Reading the interface between a minibinder and the E9imm peptide

The starting design is a helical minibinder of 86 residues that sits with its fourth and fifth helices against its target, the E9imm peptide from Micromonosporaceae. Nothing here is measured in an experiment: the structures and binding effects are all computed predictions.

Target sequence: MEIGGDVRERALELVRLLRDPNLPDSETDGPLVELERITRCPHVSDLMFFRDPSLSDEEVVDQALSYRPFT

Starting design: SIYAEFIKVLVDIGEEMGDEEIAEEARKLMAIPDPVDEVFELFMKILKRYGGRVPPSLFVKLFRRLIKFLSPERLKLIIKMYAESQ

Folding the sequences together gives this model.
């Protein structure tokens, strides 16, 4: 069992879901909370939406999983 | 209209921050037929006033929708303003 692979795969699913323009706004809060929780990154929404140039889904996940508070 | 959802999120931000001025400015945009410029300016004001203190869930809702309607230049200004508010 790849421990990091399951979290990474779920995080990718959530990033793709949140970046889907067809997802209703009423359905965004749960996925965002879960994504922040499994990556332990409170800034993952910044990675998804407030970067120039934009990050790929995989770059978002990999940077979120690398997040270190206090550095 | 397609703008009503954007405007509702702006109202929600004003209410969440306890800022009745912002909430009322947002409500007035409902009467404007094509309020793209007004939505952009109000979002810039929110970023200048509150920046990262706005709950991320509200920014996600707003930004997911604005990507389709704002010019690349305006999107870059929003990103720059947000980064400076951190």
């Amino acid at each position: 069992m790849e421990i990091g692979g399951d979290v990474r795969e779920r995080a990718l699913e959530l990033v793709r879901l949140l970046r889907d323009p067809n997802l209703p706004d009423s359905e965004t809060d749960g996925p965002l909370v879960e994504l922040e929780r499994i990556t332990r990154c409170p800034h993952v929404s910044d990675l998804m939406f407030f970067r120039d140039p934009s990050l790929s889904d995989e770059e978002v996940v990999d940077q979120a999983l690398s997040y270190r508070p206090f550095t | 209209s397609i703008y009503a959802e954007f405007i509702k999120v702006l109202v929600d931000i004003g209410e969440e921050m306890g800022d009745e001025e912002i909430a009322e400015e947002a409500r007035k945009l409902m009467a404007i037929p094509d309020p793209v410029d007004e939505v952009f300016e109000l979002f810039m004001k929110i970023l200048k006033r509150y920046g990262g203190r706005v709950p991320p869930s509200l920014f996600v809702k707003l930004f997911r929708r604005l990507i389709k309607f704002l010019s690349p230049e305006r999107l870059k200004l929003i990103i720059k303003m947000y980064a400076e508010s951190q």

Binder helix 4 covers the target's F49 and F50 and reaches its acidic D25 and D29, while helix 5 lies by the target's D46, F50 and D52. Each candidate makes one substitution in the running best, initially the starting design, and is compared with it. Only improvements are carried forward.

Y82→I replaces a helix 5 tyrosine that hydrogen-bonds to the target's D46 and rests against D46 and F50. Would you expect it to destabilise the complex? Yes, the complex is predicted to be less stable. No reliable pose emerges, but isoleucine plainly lacks both the hydroxyl and the ring that make those contacts.

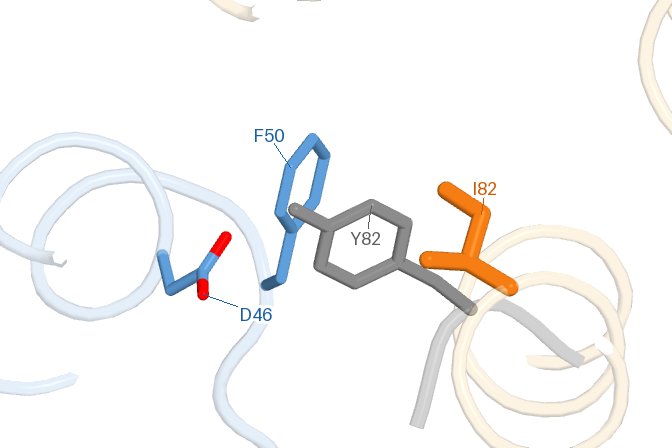
Y82→I beside target D46 and F50, with the old side chain in gray, the new one in orange and target residues in blue. Only one of the repeated predictions is pictured each time, with dashes for its possible hydrogen bonds; the text counts only contacts that most of the models share.

P56→S changes a helix 4 proline that only grazes the target's S45. Is binding diminished in this candidate? No, predicted binding is about the same, and proline stays. Serine brushes the target's E36 and S45, probably too lightly to matter.

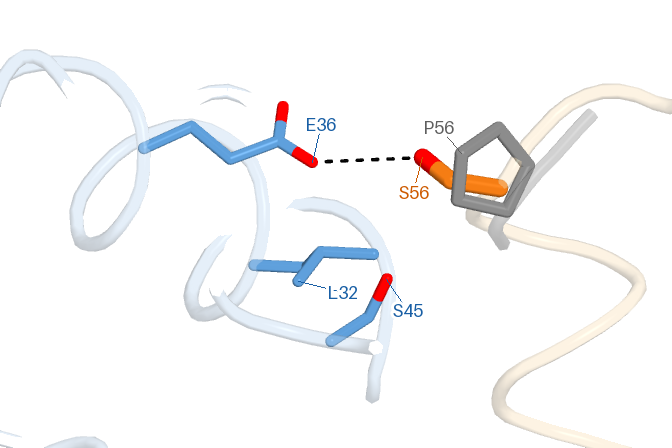
P56→S near target L32, E36 and S45.

F63→Y adds a hydroxyl to a helix 4 ring that lies against the target's F49 and F50. What is the expected binding outcome? Probably unchanged binding. Tyrosine keeps both contacts, although binder K76 leaves target D52. One aromatic ring seems to serve about as well as the other.

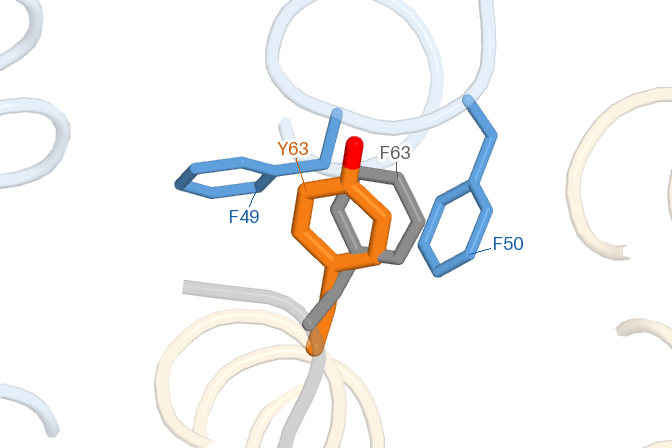
F63→Y with target F49 and F50.

R65→N removes a helix 4 arginine that leans on the target's D25 and forms a salt bridge with it. Should that destabilise the complex? Yes, the predicted loss is large, and the binder can no longer be placed with confidence. Short, neutral asparagine is probably unable to replace the charge pairing.

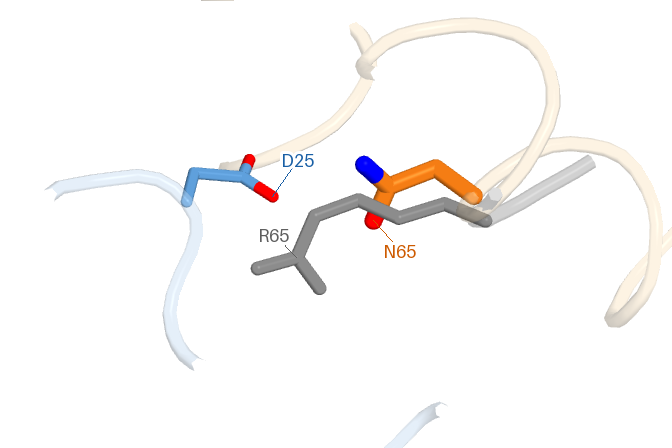
R65→N next to target D25.

F63→M puts a flexible side chain in place of the ring that meets the target's F49 and F50. Is binding diminished? No, it is predicted to be greatly enhanced, and this candidate becomes the running best. Methionine touches the same two residues, so the contacts alone do not explain the gain. It may mould itself to the target's rings better than rigid phenylalanine or tyrosine can.

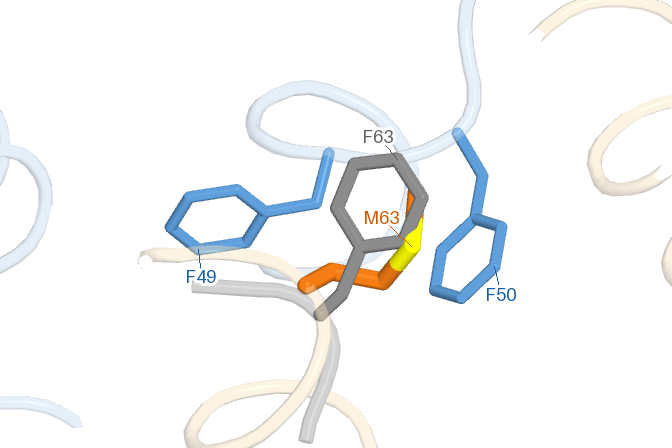
F63→M with target F49 and F50.

P56→Y brings a large ring to the proline's spot, in glancing contact with the target's S45. What should happen to binding? It is predicted to fall sharply, with no dependable pose. Since serine is tolerated here, tyrosine's bulk is a likelier cause than the loss of proline.

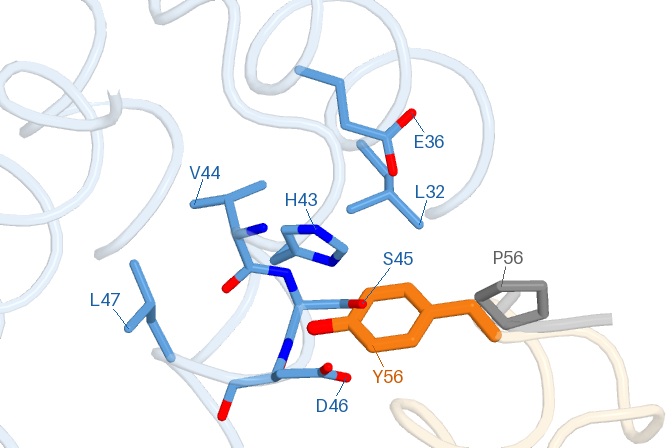
P56→Y among target residues including L32, E36, S45 and D46.

I79→M alters a helix 5 isoleucine that, in the running best, sits against the target's F50, R51 and D52. Would you expect a less stable complex? Yes, the modelled complex is destabilised. Methionine retains only F50, and a new salt bridge from binder K76 to target D52 apparently fails to compensate. The branched isoleucine may fit this target loop more closely.

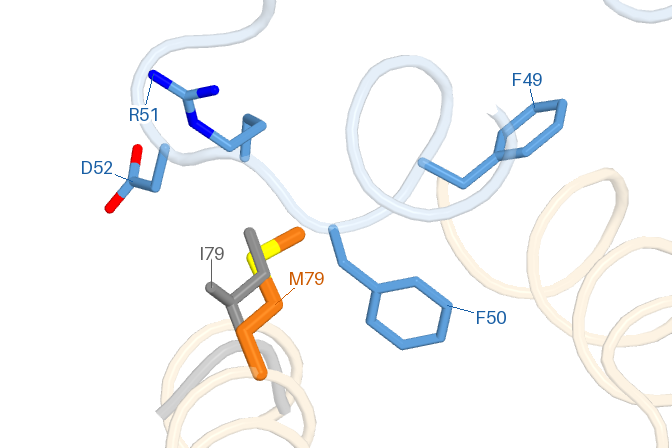
I79→M beside target F49, F50, R51 and D52.

R64→M replaces a helix 4 arginine that hydrogen-bonds to the target backbone at L18, D20 and L23, rests on L23, T28 and F49, and pairs with D25. Is binding diminished? Yes, predicted binding is far weaker, and no convincing pose is found. Methionine offers length but neither charge nor hydrogen-bond donors, which probably anchor the binder to this part of the target.

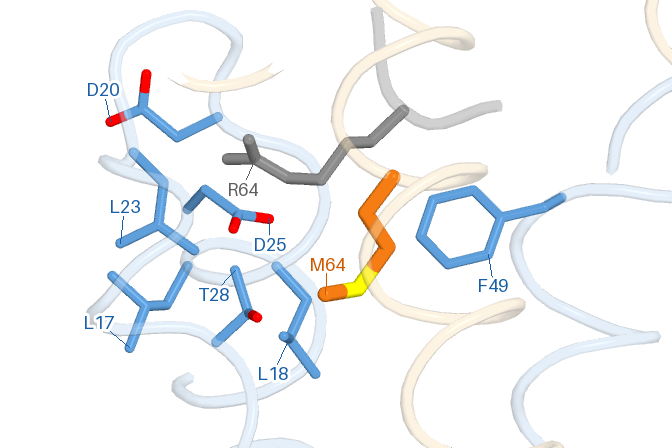
R64→M with target residues including L18, D20, L23, D25, T28 and F49.

I78→Y enlarges a helix 5 residue that just reaches the target's F50. What is the expected effect? Much weaker binding. Tyrosine still only skims F50, and although binder F59 gains contact with target S45, binder Y82 loses its hydrogen bond and packing with target D46. The larger ring may shift helix 5.

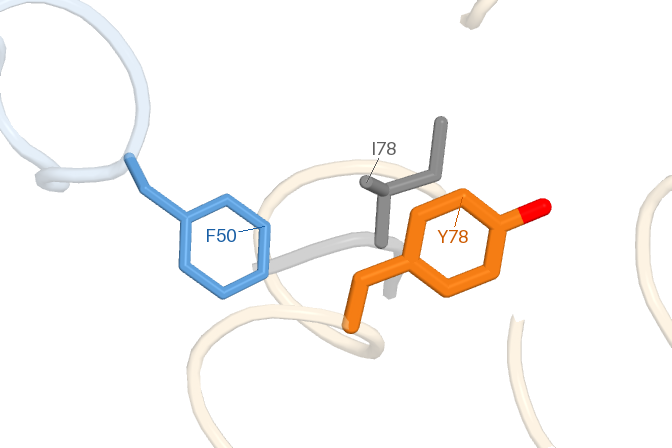
I78→Y near target F50.

F59→R puts a charge where a helix 4 phenylalanine rests on the target's F50. Would you expect this to destabilise the complex? No, it is predicted to be far more stable, and R59 joins M63 in the running best. Arginine keeps the F50 contact and adds a salt bridge to target D46. Binder V60 also meets target S45, and binder K68 hydrogen-bonds to the backbone of target P21. Arginine likely suits a spot where a ring adjoins an acid, offering its hydrocarbon stem to one and its charged tip to the other.

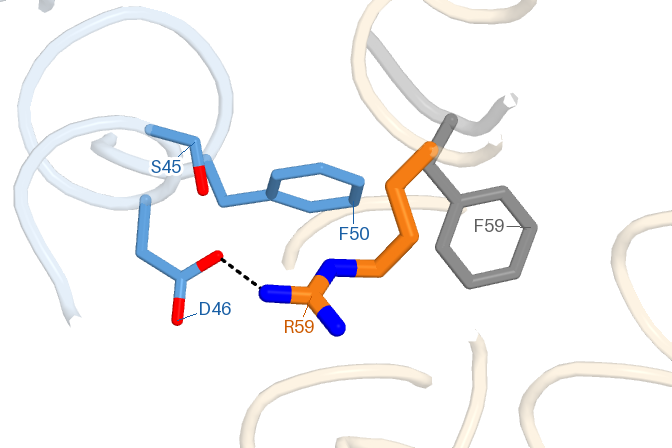
F59→R with target S45, D46 and F50.

Y82→K swaps in lysine for the tyrosine that hydrogen-bonds to the target's D46 and lies against D46 and F50. Does binding suffer? Yes, it is predicted to be diminished. Lysine forms a salt bridge with D46 and still touches F50, but no longer packs against D46. Binder K68 loses its bond to target P21, and binder I79 its contact with target D52. Together with the isoleucine result, this suggests that tyrosine's combination of ring and hydroxyl matters.

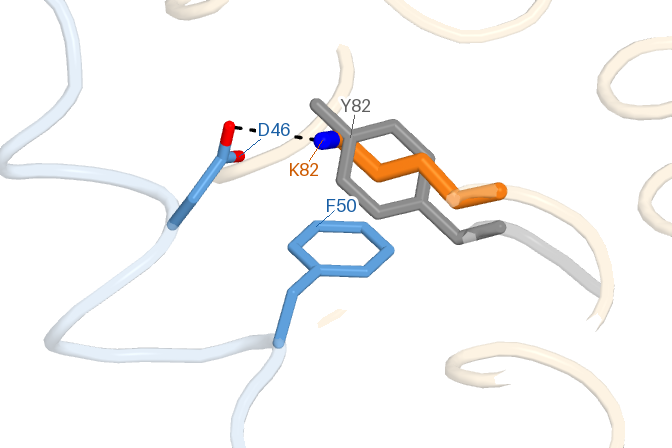
Y82→K beside target D46 and F50.

K61→E reverses the charge of a helix 4 lysine that touches the target's D25 and forms a salt bridge with D29. What binding outcome would you expect? The prediction is a steep decline, with no trustworthy pose. Glutamate probably turns attraction into repulsion beside these two aspartates.

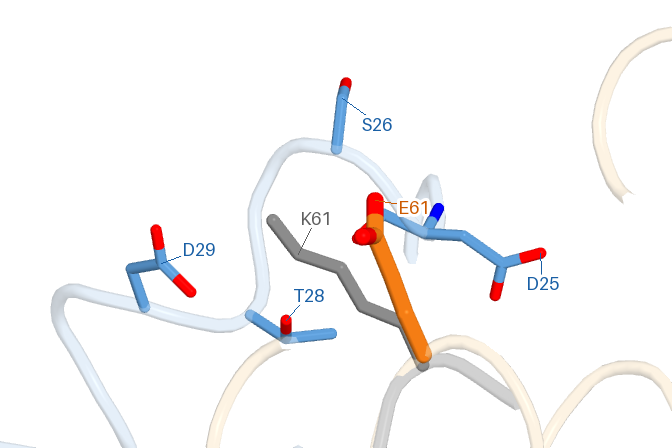
K61→E near target D25, S26, T28 and D29.

P56→S returns on the current running best, where the proline lightly touches the target's L32, E36 and S45. Would it destabilise this complex? No, predicted stability stays about the same, so proline remains. Serine now hydrogen-bonds to target E36, but a bond at the rim may gain little over bonding to water.

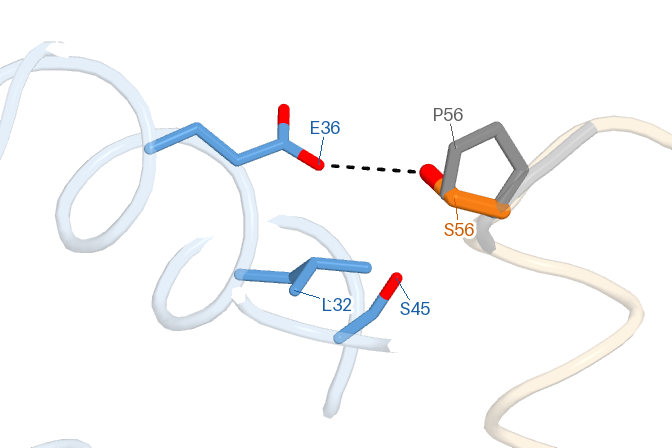
P56→S with target L32, E36 and S45.

E5→N neutralises a helix 1 glutamate lying close to the target's similarly charged D25. Is binding diminished? No, computed binding is essentially unchanged. Asparagine makes only faint contact with D25, and binder K68 loses its bond to target P21. Any repulsion relieved seems minor.

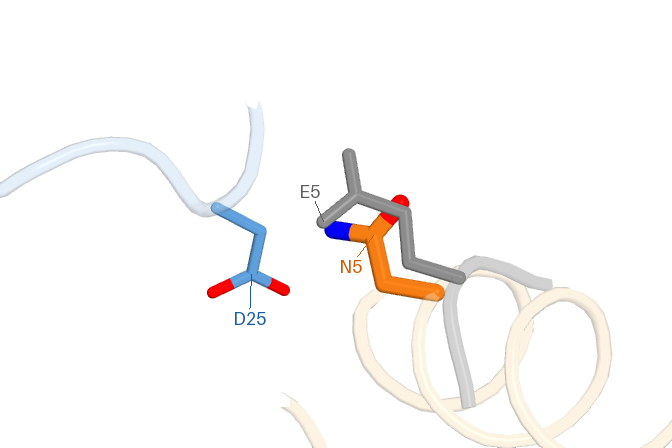
E5→N near target D25.

M30→Y changes a helix 2 methionine that has no lasting contact with the target. What is the expected result? Probably unchanged binding. Tyrosine also stays clear of the target, which likely explains the tolerance, though the bond from binder K68 to target P21 again disappears.

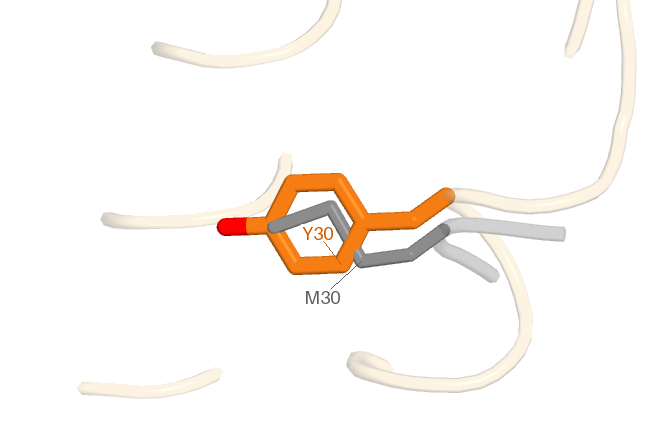
M30→Y, with no target residue close enough to be drawn.

R65→K exchanges the arginine that leans on and pairs with the target's D25 for another basic residue. Would you expect the complex to be destabilised? No, its modelled stability is about the same. Lysine keeps the salt bridge, although neighbouring binder R64 loses its own to D25. Set beside asparagine, this points to a long, positively charged side chain as the requirement.

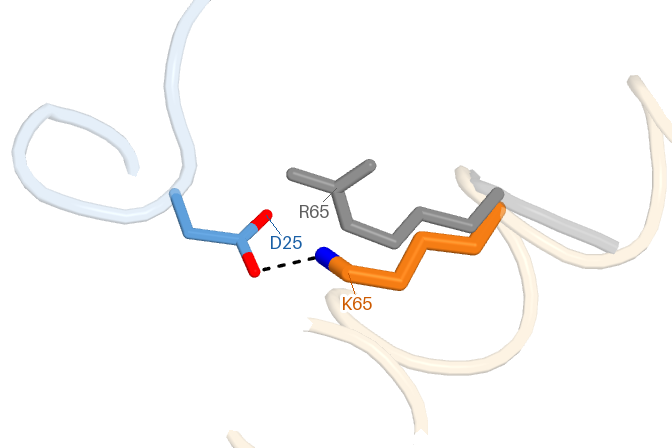
R65→K next to target D25.

L47→H replaces a helix 3 leucine that makes no consistent contact with the target. Is binding diminished here? Yes, predicted binding is greatly reduced. Histidine makes no steady contact either, so the interface offers no explanation. A polar ring may disturb the binder's internal packing.

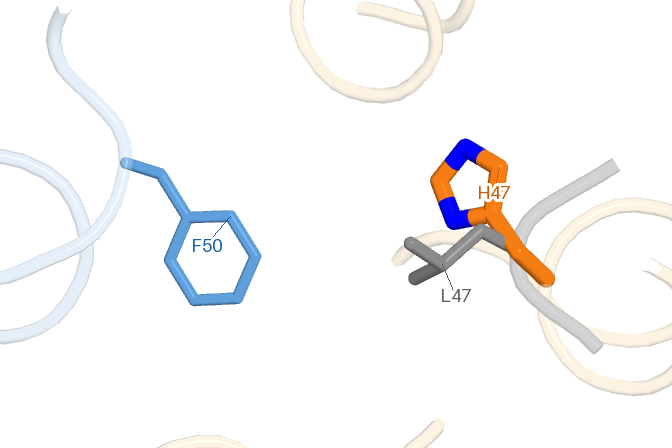
L47→H shown with target F50.

L66→A trims a helix 4 leucine that has no persistent target contact. What is the expected binding outcome? Probably improved binding, and the candidate becomes the running best. Alanine does not engage the target, and binder K68 loses both its hydrogen bond and its packing with target P21, so the contacts do not account for the gain. A smaller side chain might let helix 4 settle more comfortably.

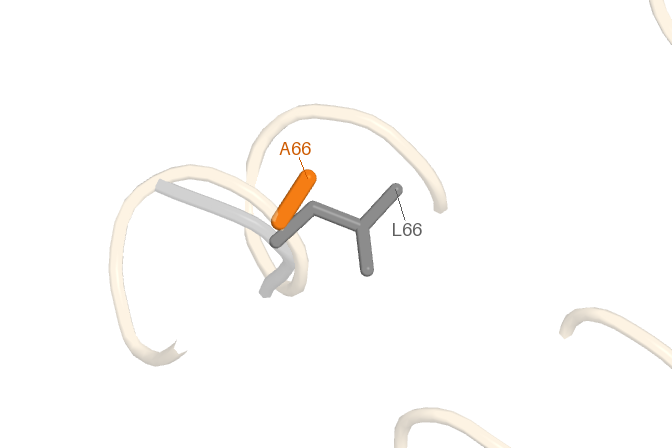
L66→A, with no target residue near enough to appear.

The best design overall carries F59→R, F63→M and L66→A. Its interface is modelled with confidence, and it is predicted to bind far better than the starting design.

Final design: SIYAEFIKVLVDIGEEMGDEEIAEEARKLMAIPDPVDEVFELFMKILKRYGGRVPPSLRVKLMRRAIKFLSPERLKLIIKMYAESQ

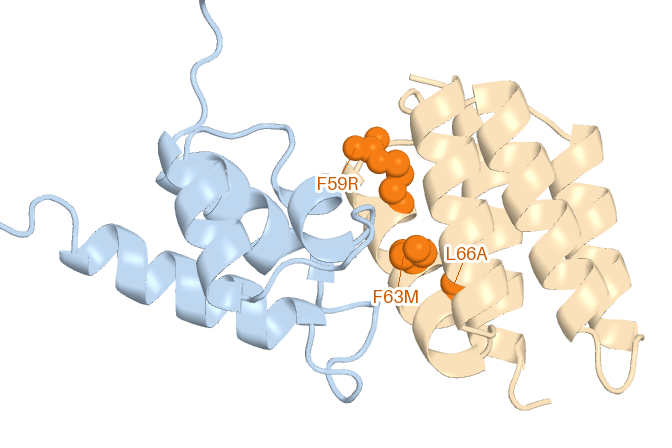
The whole final complex, with the target in pale blue, the binder in pale orange and the side chains that differ from the start as orange spheres.

Against this target, the predictions favor positive charge along binder helix 4: K61 for the target's D29, arginine or lysine at 65 for its D25, and R64 for both D25 and the nearby target backbone. Around the target's F49 and F50, they favor flexible methionine over a ring at binder position 63, and branched isoleucine at 79, with binder V60 and I67 also lying against F49. Where the target's D46 adjoins F50, they prefer side chains that both pack and make a polar bond, specifically arginine at 59 and tyrosine at 82.

Behind the interface, the predictions favor a small alanine at binder position 66 and leucine over histidine at 47. They argue against bulky tyrosine at 56 or 78, neutral replacements at 64 or 65, and a negative charge at 61.